Reshaping an antibody interface on the chaperone NapD

The antibody in this post covers a patch of its target made mostly of strands. Greasy side chains run through the middle, backbone lies open along one edge, and acidic residues sit around the rim. The target is NapD, from unclassified Gammaproteobacteria, a chaperone that helps bacteria mature their periplasmic nitrate reductase. The structures and binding outcomes here were all computed by structure prediction; none was measured, and whether any of these designs really binds is unknown.

Target sequence (NapD): MSEYNVCGVLVMARPECLPRVEQDLEALPGVEVHARGEGGKLVVTVEGPFGRECADTITQLALVDGVVSTSLVYHEIDTESEAYEPQQELAQ
Starting antibody, VH and VL: VH: EVQLQQSGPELVKPGASVKISCKASGYHFGIGSINWVKQSHGKNLEWIGLIKPSNGDTRYNQKFKGKATLTVDKSSRTAYMELLSLTSEDSAVYYCARMRASFEIMDVWGAGTTVTVSS VL: DIQMTQTTSSLSASLGDRVTISCRASQDIKNSLHWYQQKPDGTVNLLIFYTEFVLSGVPSRFSGSGSGTDYSLTISNLEQEDIATYFCQQSYQYPFTFGGGTKLEIK

Predicted structure:
């Protein structure tokens, strides 16, 4: 039994920096830019199997050049998620 | 990548019941909820209700209490809607949609299941 | 229940036009307003949520605005693939409710 975390984050970025900010945010593991709004607003999701690593990633969003602020909007946990494990070709 | 695959069309007699399915793939099924929406004659959309696969919790539009029953099988990643005591007014296309808890938005929809009740 | 009204049921426009589709709620819905596109084949896509947020992958010619009870969807530079019916939907309170739809056609 494992957990899976999905966090919704509202990111405010300088509007002139948006293309670079979006690219830099999506380079972070587990991060997806889901939508953009007016005035440099971005809706970003951060997800992964470990809540602490998701929290660390959220902290890193604020360090991306061009980001003005971040606000955690949502955190959902699935505690019964089946973790993906690569099947080894030789394993039984 | 996120997909909701709905079961095929149903032709049923008045008074019968029908159970349609919505199989999810490409995301963690225990996150968010599955919503059901009725579309009558290609126009009016009505929200039926939602079910949270994580714990089976449901919420219904009062209009559909007693008509629709929502269930989920987490192991097969499938949500179900059963419609009871069918009448011609139940003839419609029924959609399932994933809802993220953030902003309560239905961001991925199935292709719809047509239910035809022949009188 | 909150009633959602799209007074224009059908709208005809030319390629390249700027089109605005309106939606009115029976009470203040605090920007909890979403826009869906339903293609002729029945495919439903979310375009915009919470009034102004345009989903990634949705063309930049789509935008949304409004507040209180009055909301709108704008399509700039209309293209052939924009032939569809557009629905608004509120999520401010249960039950969620939809507008009656605006069918967009290209002349």
């Amino acid at each position: 039994m494992s957990e899976y975390n999905v966090c919704g984050v509202l990111v405010m970025a300088r509007p002139e920096c948006l293309p670079r900010v979006e690219q830099d945010l999506e380079a972070l593991p587990g991060v997806e830019v889901h939508a953009r709004g007016e005035g440099g607003k971005l809706v970003v999701t951060v997800e992964g199997p470990f809540g602490r690593e998701c929290a660390d990633t959220i902290t890193q969003l604020a360090l991306v050049d061009g980001v003005v602020s971040t606000s955690l909007v949502y955190h959902e946990i699935d505690t019964e998620s089946e973790a993906y494990e690569p099947q080894q070709e030789l394993a039984q | 990548e996120v997909q909701l695959q709905q079961s095929g069309p149903e032709l049923v007699k008045p008074g019968a019941s029908v159970k349609i399915s919505c199989k999810a793939s490409g995301y963690h099924f225990g996150i968010g909820s599955i919503n059901w929406v009725k579309q009558s004659h290609g126009k009016n959309l009505e929200w039926i209700g939602l079910i949270k696969p994580s714990n089976g919790d449901t919420r219904y539009n009062q209009k559909f209490k007693g008509k629709a029953t929502l269930t989920v099988d987490k192991s097969s990643r499938t949500a179900y809607m059963e419609l009871l005591s069918l009448t011609s007014e139940d003839s419609a296309v029924y959609y399932c949609a994933r809802m993220r808890a953030s902003f309560e938005i239905m961001d991925v929809w199935g292709a719809g299941t047509t239910v035809t009740v022949s009188s | 229940d909150i009633q959602m009204t799209q007074t224009t049921s059908s709208l005809s426009a030319s390629l390249g036009d700027r089109v605005t589709i309106s939606c009115r709620a029976s009470q203040d819905i605090k920007n909890s307003l979403h826009w869906y596109q339903q293609k002729p084949d029945g495919t439903v896509n979310l375009l915009i949520f919470y009034t102004e947020f345009v989903l990634s992958g949705v063309p930049s010619r789509f935008s949304g605005s409004g507040s209180g009870t009055d909301y709108s969807l704008t399509i700039s530079n209309l293209e052939q693939e924009d032939i569809a019916t557009y629905f608004c939907q509120q999520s401010y309170q249960y039950p969620f409710t939809f507008g009656g739809g605006t069918k967009l056609e290209i002349k």

Residues are numbered sequentially along each chain. In the starting model, VH I31 packed against target V6, E76, I77 and D78, the backbone of VH G32 hydrogen-bonded to target E76, and VH K74 formed a salt bridge with target D78. VH S102 and F103 rested on target Y74 and V43. On the VL side, F49 and F53 covered greasy ground around target V43, E52 paired with target K41, and V54 and S56 hydrogen-bonded along the target strand from V33 to R36. Each trial below is compared with the working design, meaning the best one so far.

Trial 1. What VH I31->L/VH F103->Y/VH I105->L/VH D107->K did, basically, was sharply reduce predicted binding, so the working design stayed as it was. L31 kept target V6 and D78 and picked up Y4, but lost E76 and I77. Y103 no longer held V43, and L105 made no steady contact. K107 gained a salt bridge with target E32, while the one between VH K74 and target D78 disappeared and the whole pose shifted. One new charge pair may not have repaid the lost packing, though four substitutions together cannot be untangled.

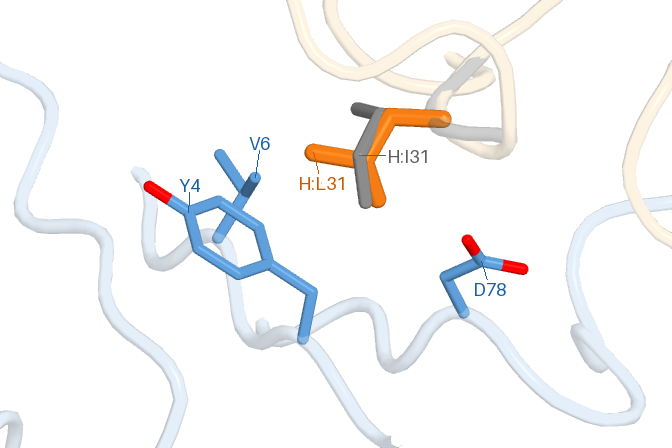
VH I31->L beside target Y4, V6 and D78, with the old side chain gray, the new one orange, the target's residues blue, and the old binder laid onto the new pose. In every panel, a dashed line is a polar contact in that particular model; the text counts only contacts that most of the models share.

Trial 2. For VH F103->L/VL S56->R, predicted binding to the target was lower, and neither substitution was kept. L103 moved from target V43 to Y74, where VH S102 lost its place. R56 kept its hydrogen bonds to the backbone of V33 and H34, packed on H34 and added a salt bridge with target E26. VL F49 let go of H34. The richer contacts at R56 do not explain the decline.

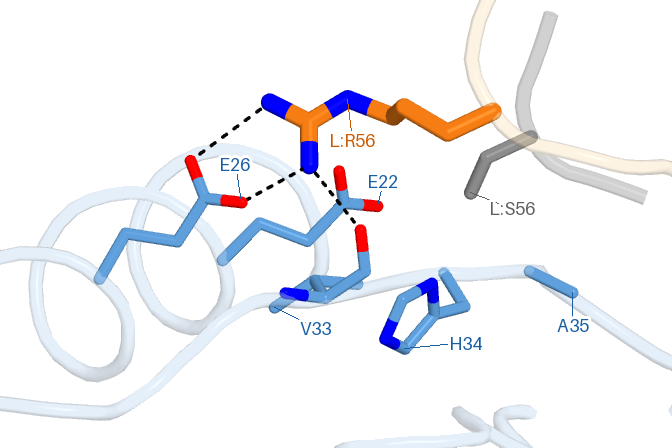
VL S56->R beside target E22, E26, V33, H34 and A35.

Trial 3. Assuming the binder acquired VH G30->H/VH S102->V, the complex with the target was predicted to be less stable, and the working design did not change. G30 had only grazed target D78; H30 packed on it and hydrogen-bonded to it. V102 stayed on target Y74, as S102 had. However, VH K74 lost its salt bridge with D78, and I31 lost I77. Histidine may have taken over an acid that lysine, with its full charge, served better.

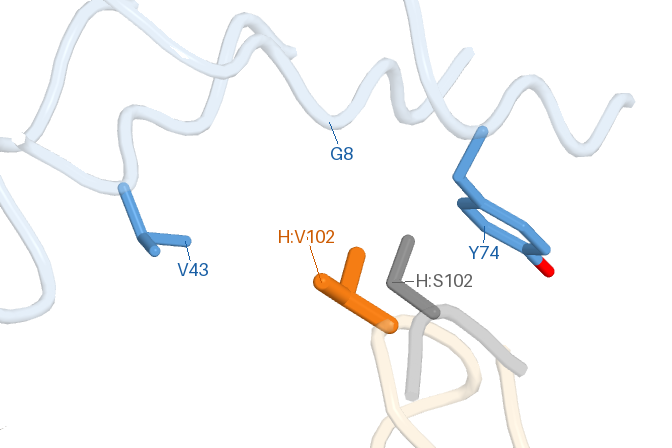
VH S102->V beside target G8, V43 and Y74.

Trial 4. What VH G32->N/VL L55->F did, basically, was greatly reduce predicted binding, and both were dropped. The backbone hydrogen bond from G32 to target E76 gave way to one from N32 to E47. F55 packed on target H34, which L55 had only brushed. New salt bridges joined VH K52 to E76 and VH R100 to E32, but K74 lost D78, VL F53 lost L10 and VL S56 lost the backbone of V33. Adding a side chain where glycine had none may have upset the local fit.

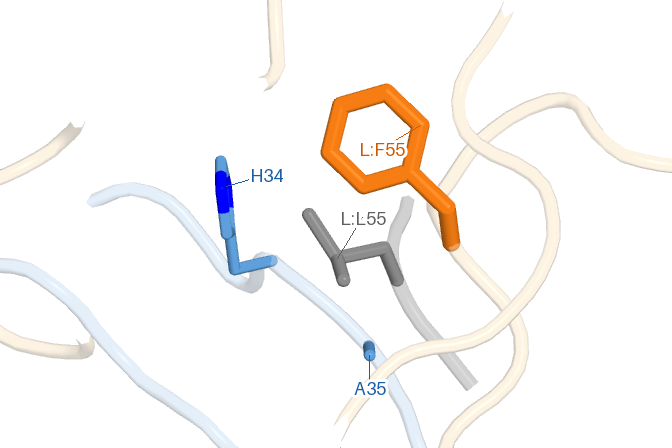
VL L55->F beside target H34 and A35.

Trial 5. For VL L55->F/VL S56->K, predicted binding to the target was much lower, so the working design stood. F55 touched target H34 and A35 as lightly as L55 had. K56 formed a salt bridge with target E26 and packed on H34, but gave up the side-chain hydrogen bonds that S56 made to the backbone of V33 and H34. VH I31 also lost I77, and VL F49 lost H34. The new charge pair may not have covered those losses.

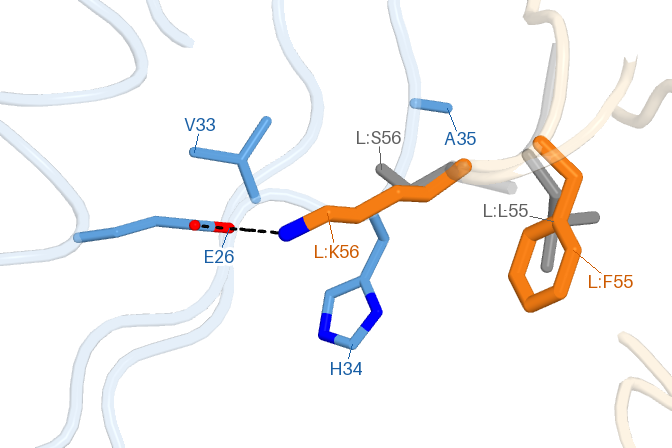
VL S56->K and L55->F beside target E26, V33, H34 and A35.

Trial 6. Assuming the binder acquired VH R100->F/VL F49->L, the complex with the target was predicted to be about as stable as before, and the pair was not carried forward. R100 had skimmed target V6, H34, T45 and E47; F100 packed firmly on H34 and T45. L49 merely grazed A35, where F49 had packed on H34, A35 and V43. Greasy contact gained on VH may have offset what the smaller leucine lost on VL.

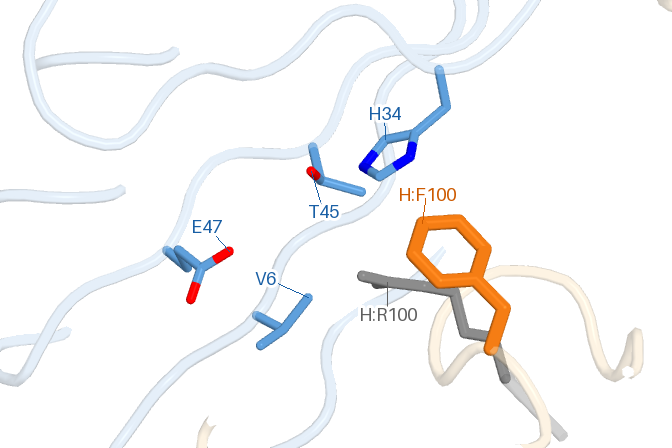
VH R100->F beside target V6, H34, T45 and E47.

Trial 7. What VH G30->M/VH I31->S did, basically, was sharply reduce predicted binding, and neither was kept. M30 found no steady contact. S31 only skimmed target V6, whereas I31 had packed on V6, E76, I77 and D78. The pose shifted, costing the backbone hydrogen bond from G32 to E76 and the salt bridge from K74 to D78, although VH R100 paired with target E32. Serine is probably too small and polar to replace isoleucine here.

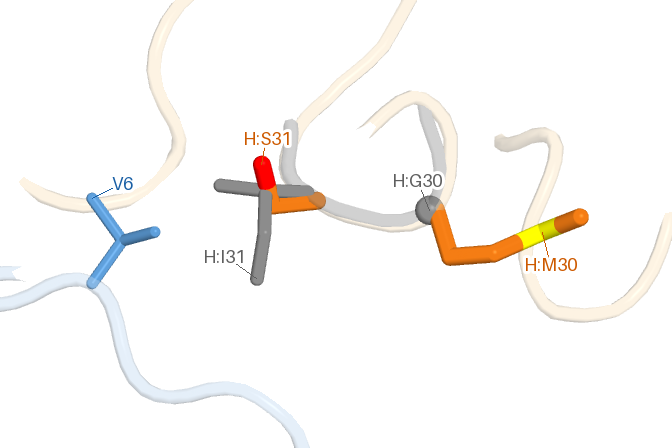
VH I31->S and G30->M beside target V6, with the old binder laid onto the new pose.

Trial 8. For VH G30->S/VH D107->Y, predicted binding to the target was much lower, and the working design was retained. S30 packed on target D78, while Y107 lost even the faint touch D107 had on H34. VH K74 again lost its salt bridge with D78, I31 lost I77, and VL F49 lost H34. Losing the charge pair at D78 may have mattered most, but the two substitutions were not tested apart.

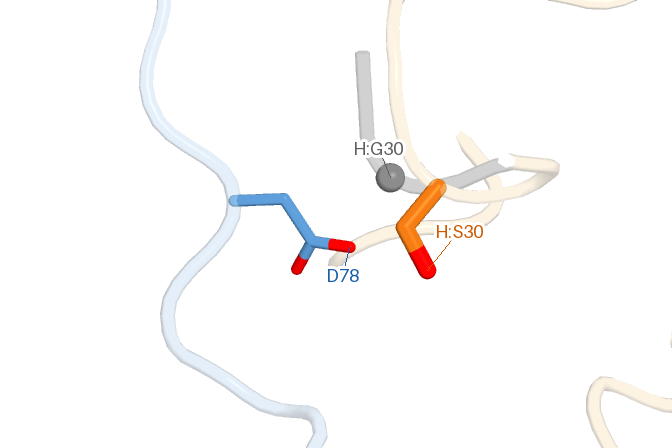
VH G30->S beside target D78.

Trial 9. Assuming the binder acquired VH G30->H/VL S56->G, the complex with the target was predicted to be far less stable, so both were set aside. H30 packed on and hydrogen-bonded to target D78, and K74 lost its salt bridge there. G56 kept the backbone-to-backbone hydrogen bond with H34 but had no side chain to bond with the backbone of V33 and H34. VH F103 and VL Y50 found new contacts near the target's L90. Those may have been poor payment for the lost polar bonds.

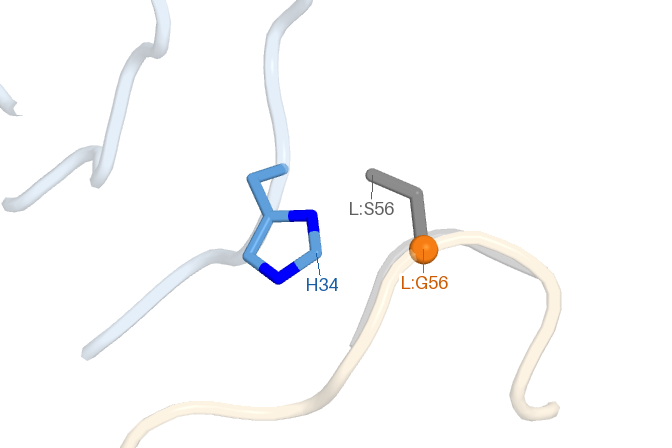
VL S56->G beside target H34, with the old binder laid onto the new pose.

Trial 10. What VL V54->L/VL L55->E did, basically, was greatly reduce predicted binding, and the working design remained in place. V54 had shared a backbone-to-backbone hydrogen bond with target R36, and L55 had brushed H34 and A35. With both changed, the model could not place the two residues with any confidence, so their contacts offer no explanation.

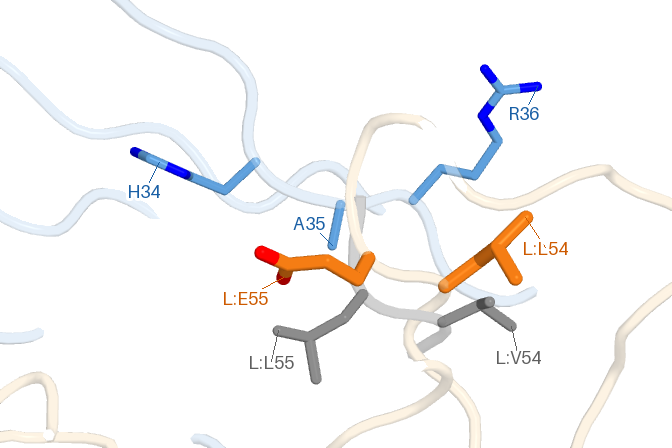
VL V54->L and L55->E beside target H34, A35 and R36.

Trial 11. For VH A101->G/VH S102->G/VH F103->L/VL Q93->S, predicted binding to the target was lower, and none of the four was kept. G101 and G102 made only light contacts, so S102's packing on target Y74 was lost. L103 packed on H34, V43 and T45, and VH R100 gained a salt bridge with E32 plus contacts with H34. Position 93 had no steady contact before or after. VL F49 lost H34, but the contacts as a whole do not explain the result.

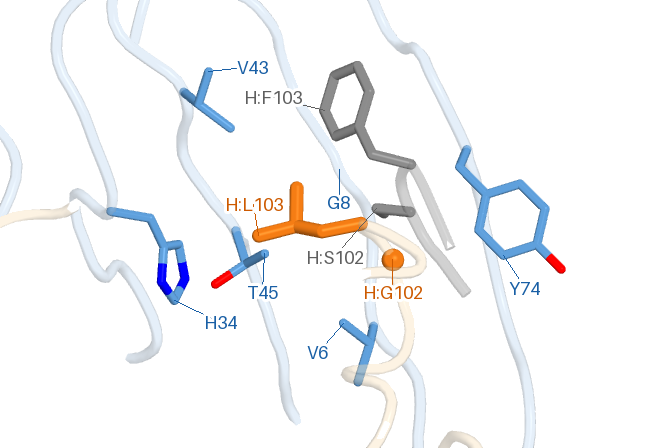
VH F103->L and S102->G beside target V6, G8, H34, V43, T45 and Y74, with the old binder laid onto the new pose.

Trial 12. Assuming the binder acquired VH A101->Q/VH S102->G, the complex with the target was predicted to be more stable, and both were carried forward. Q101 packed on target E76, which A101 had hardly reached. G102 only grazed Y74, where S102 had packed, but F103 now packed there. The longer glutamine and the smaller glycine may have worked together, one reaching E76 and the other leaving room for the phenylalanine.

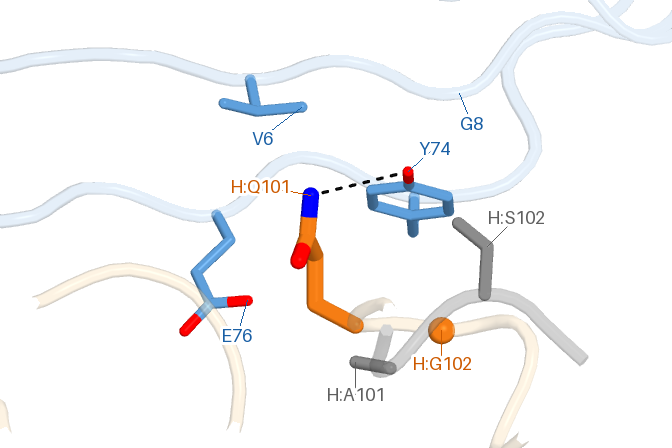
VH A101->Q and S102->G beside target V6, G8, Y74 and E76.

Trial 13. What VH F103->M/VL L55->Y did, basically, was sharply reduce predicted binding, leaving the working design with Q101 and G102. M103 kept target V43 and Y74 but lost V73. Y55 only brushed H34, on which L55 had packed. Next to it, S56 lost its side-chain hydrogen bonds to the backbone of V33 and H34, and F49 lost H34. The bulkier tyrosine may have disturbed its neighbor.

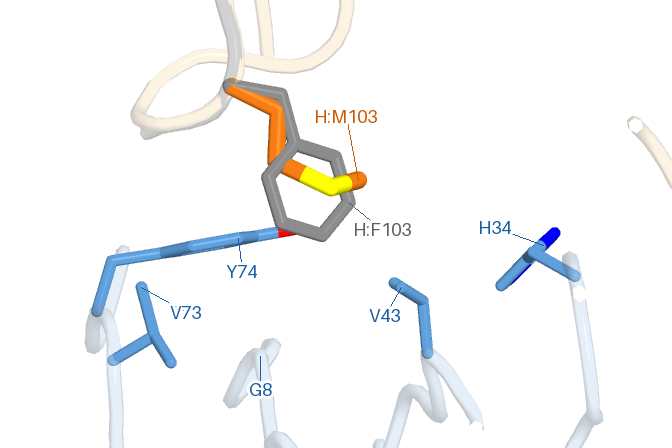
VH F103->M beside target G8, H34, V43, V73 and Y74.

Trial 14. For VH R100->W/VL S56->R, predicted binding to the target was higher, and both joined the working design. W100 packed on target H34, which R100 had only skimmed. R56 formed salt bridges with E22 and E26, packed on H34 and still hydrogen-bonded to the backbone of V33 and H34. VH I31 lost I77, and VL F49 and L55 lost H34. Arginine's positive charge plausibly suits the two acids, though the tryptophan may share the credit.

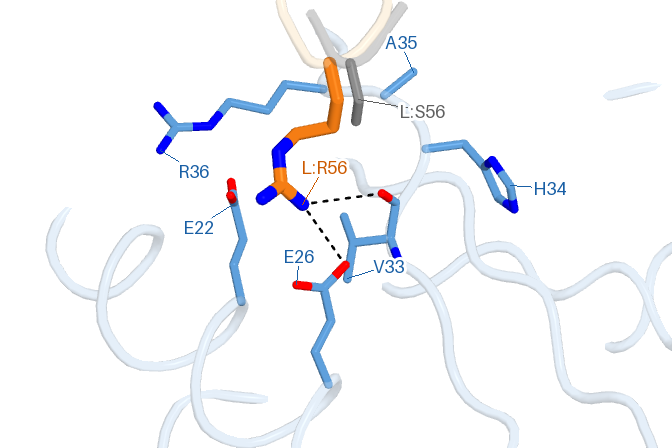
VL S56->R beside target E22, E26, V33, H34, A35 and R36.

Trial 15. Assuming the binder acquired VH F103->L/VH I105->V/VH D107->V/VL L55->I, the complex with the target was predicted to be more stable, and all four were carried forward. L103 packed only on target Y74, giving up G8, V43 and V73. Positions 105 and 107 had no steady contact before or after, and I55 brushed H34 and A35 just as L55 had. VH I31 regained I77, while VL E52 lost G37. These contacts do not account for the gain.

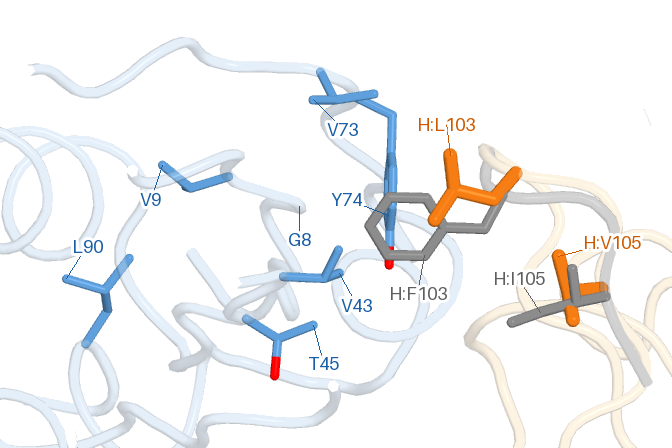
VH F103->L and I105->V beside target G8, V9, V43, T45, V73, Y74 and L90.

Trial 16. What VH Q101->R/VL F53->L did, basically, was reduce predicted binding, so the working design was left alone. R101 packed on target E76 and formed a salt bridge with it, where Q101 had come to rest only lightly. L53 kept K41 and V43 but lost the L10 and G37 that F53 had covered. The smaller leucine's lost reach may have outweighed the new charge pair.

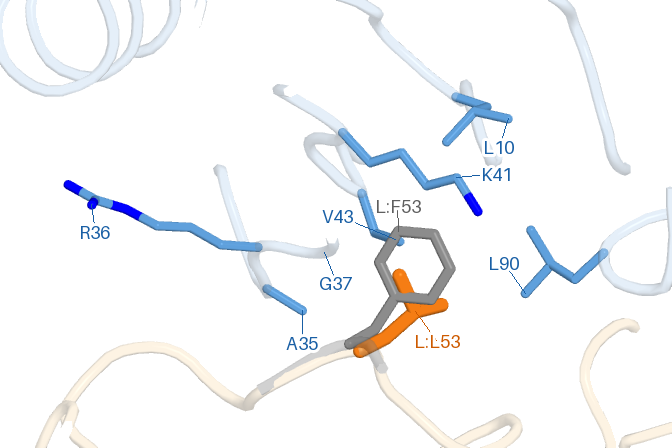
VL F53->L beside target L10, A35, R36, G37, K41, V43 and L90.

The overall best was therefore the design from trial 15, predicted to bind far better than the starting antibody.

Final antibody, VH and VL: VH: EVQLQQSGPELVKPGASVKISCKASGYHFGIGSINWVKQSHGKNLEWIGLIKPSNGDTRYNQKFKGKATLTVDKSSRTAYMELLSLTSEDSAVYYCARMWQGLEVMVVWGAGTTVTVSS VL: DIQMTQTTSSLSASLGDRVTISCRASQDIKNSLHWYQQKPDGTVNLLIFYTEFVIRGVPSRFSGSGSGTDYSLTISNLEQEDIATYFCQQSYQYPFTFGGGTKLEIK

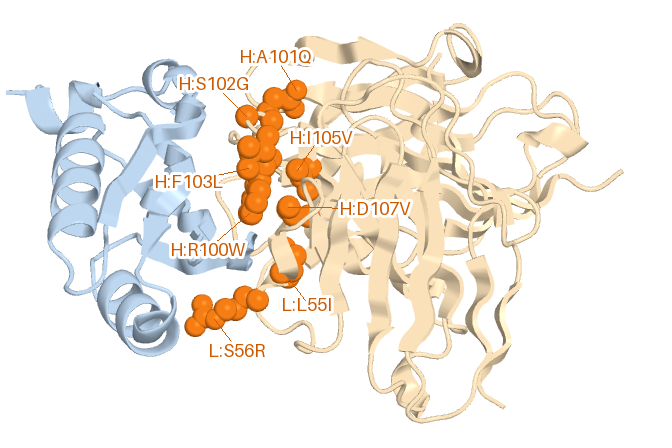
The whole final complex, with the target pale blue, the binder pale orange and the side chains that differ from the start shown as orange spheres.

What does this target want from a binder? On the VH side, the predictions favor I31, a branched greasy side chain against target V6 and I77; leucine and serine both appeared in losing sets. They favor glycine at 30, since histidine, serine and methionine all came with a lost salt bridge between K74 and target D78. Glycine at 32 also looks worth keeping, on the evidence of one combined trial.

In the third VH loop, tryptophan at 100 and glutamine at 101 with glycine at 102 arrived in winning pairs. Position 103 depends on its surroundings: leucine lost twice before it appeared in a winning set, while tyrosine and methionine only lost.

On the VL side, a broad aromatic at 53 seems to suit the greasy ground around target L10 and V43. Position 55 favors a modest aliphatic residue; phenylalanine, tyrosine and glutamate all came in losing sets. Position 56 needs a side chain that can bond to the exposed backbone of V33 and H34, and arginine can also answer the acids E22 and E26, though it won in only one of its two trials. Lysine and glycine there lost those side-chain bonds.

The main thing to avoid is buying one new contact, even a salt bridge, at the expense of several established ones. Most substitutions were tried in company, so these remain leanings of the model.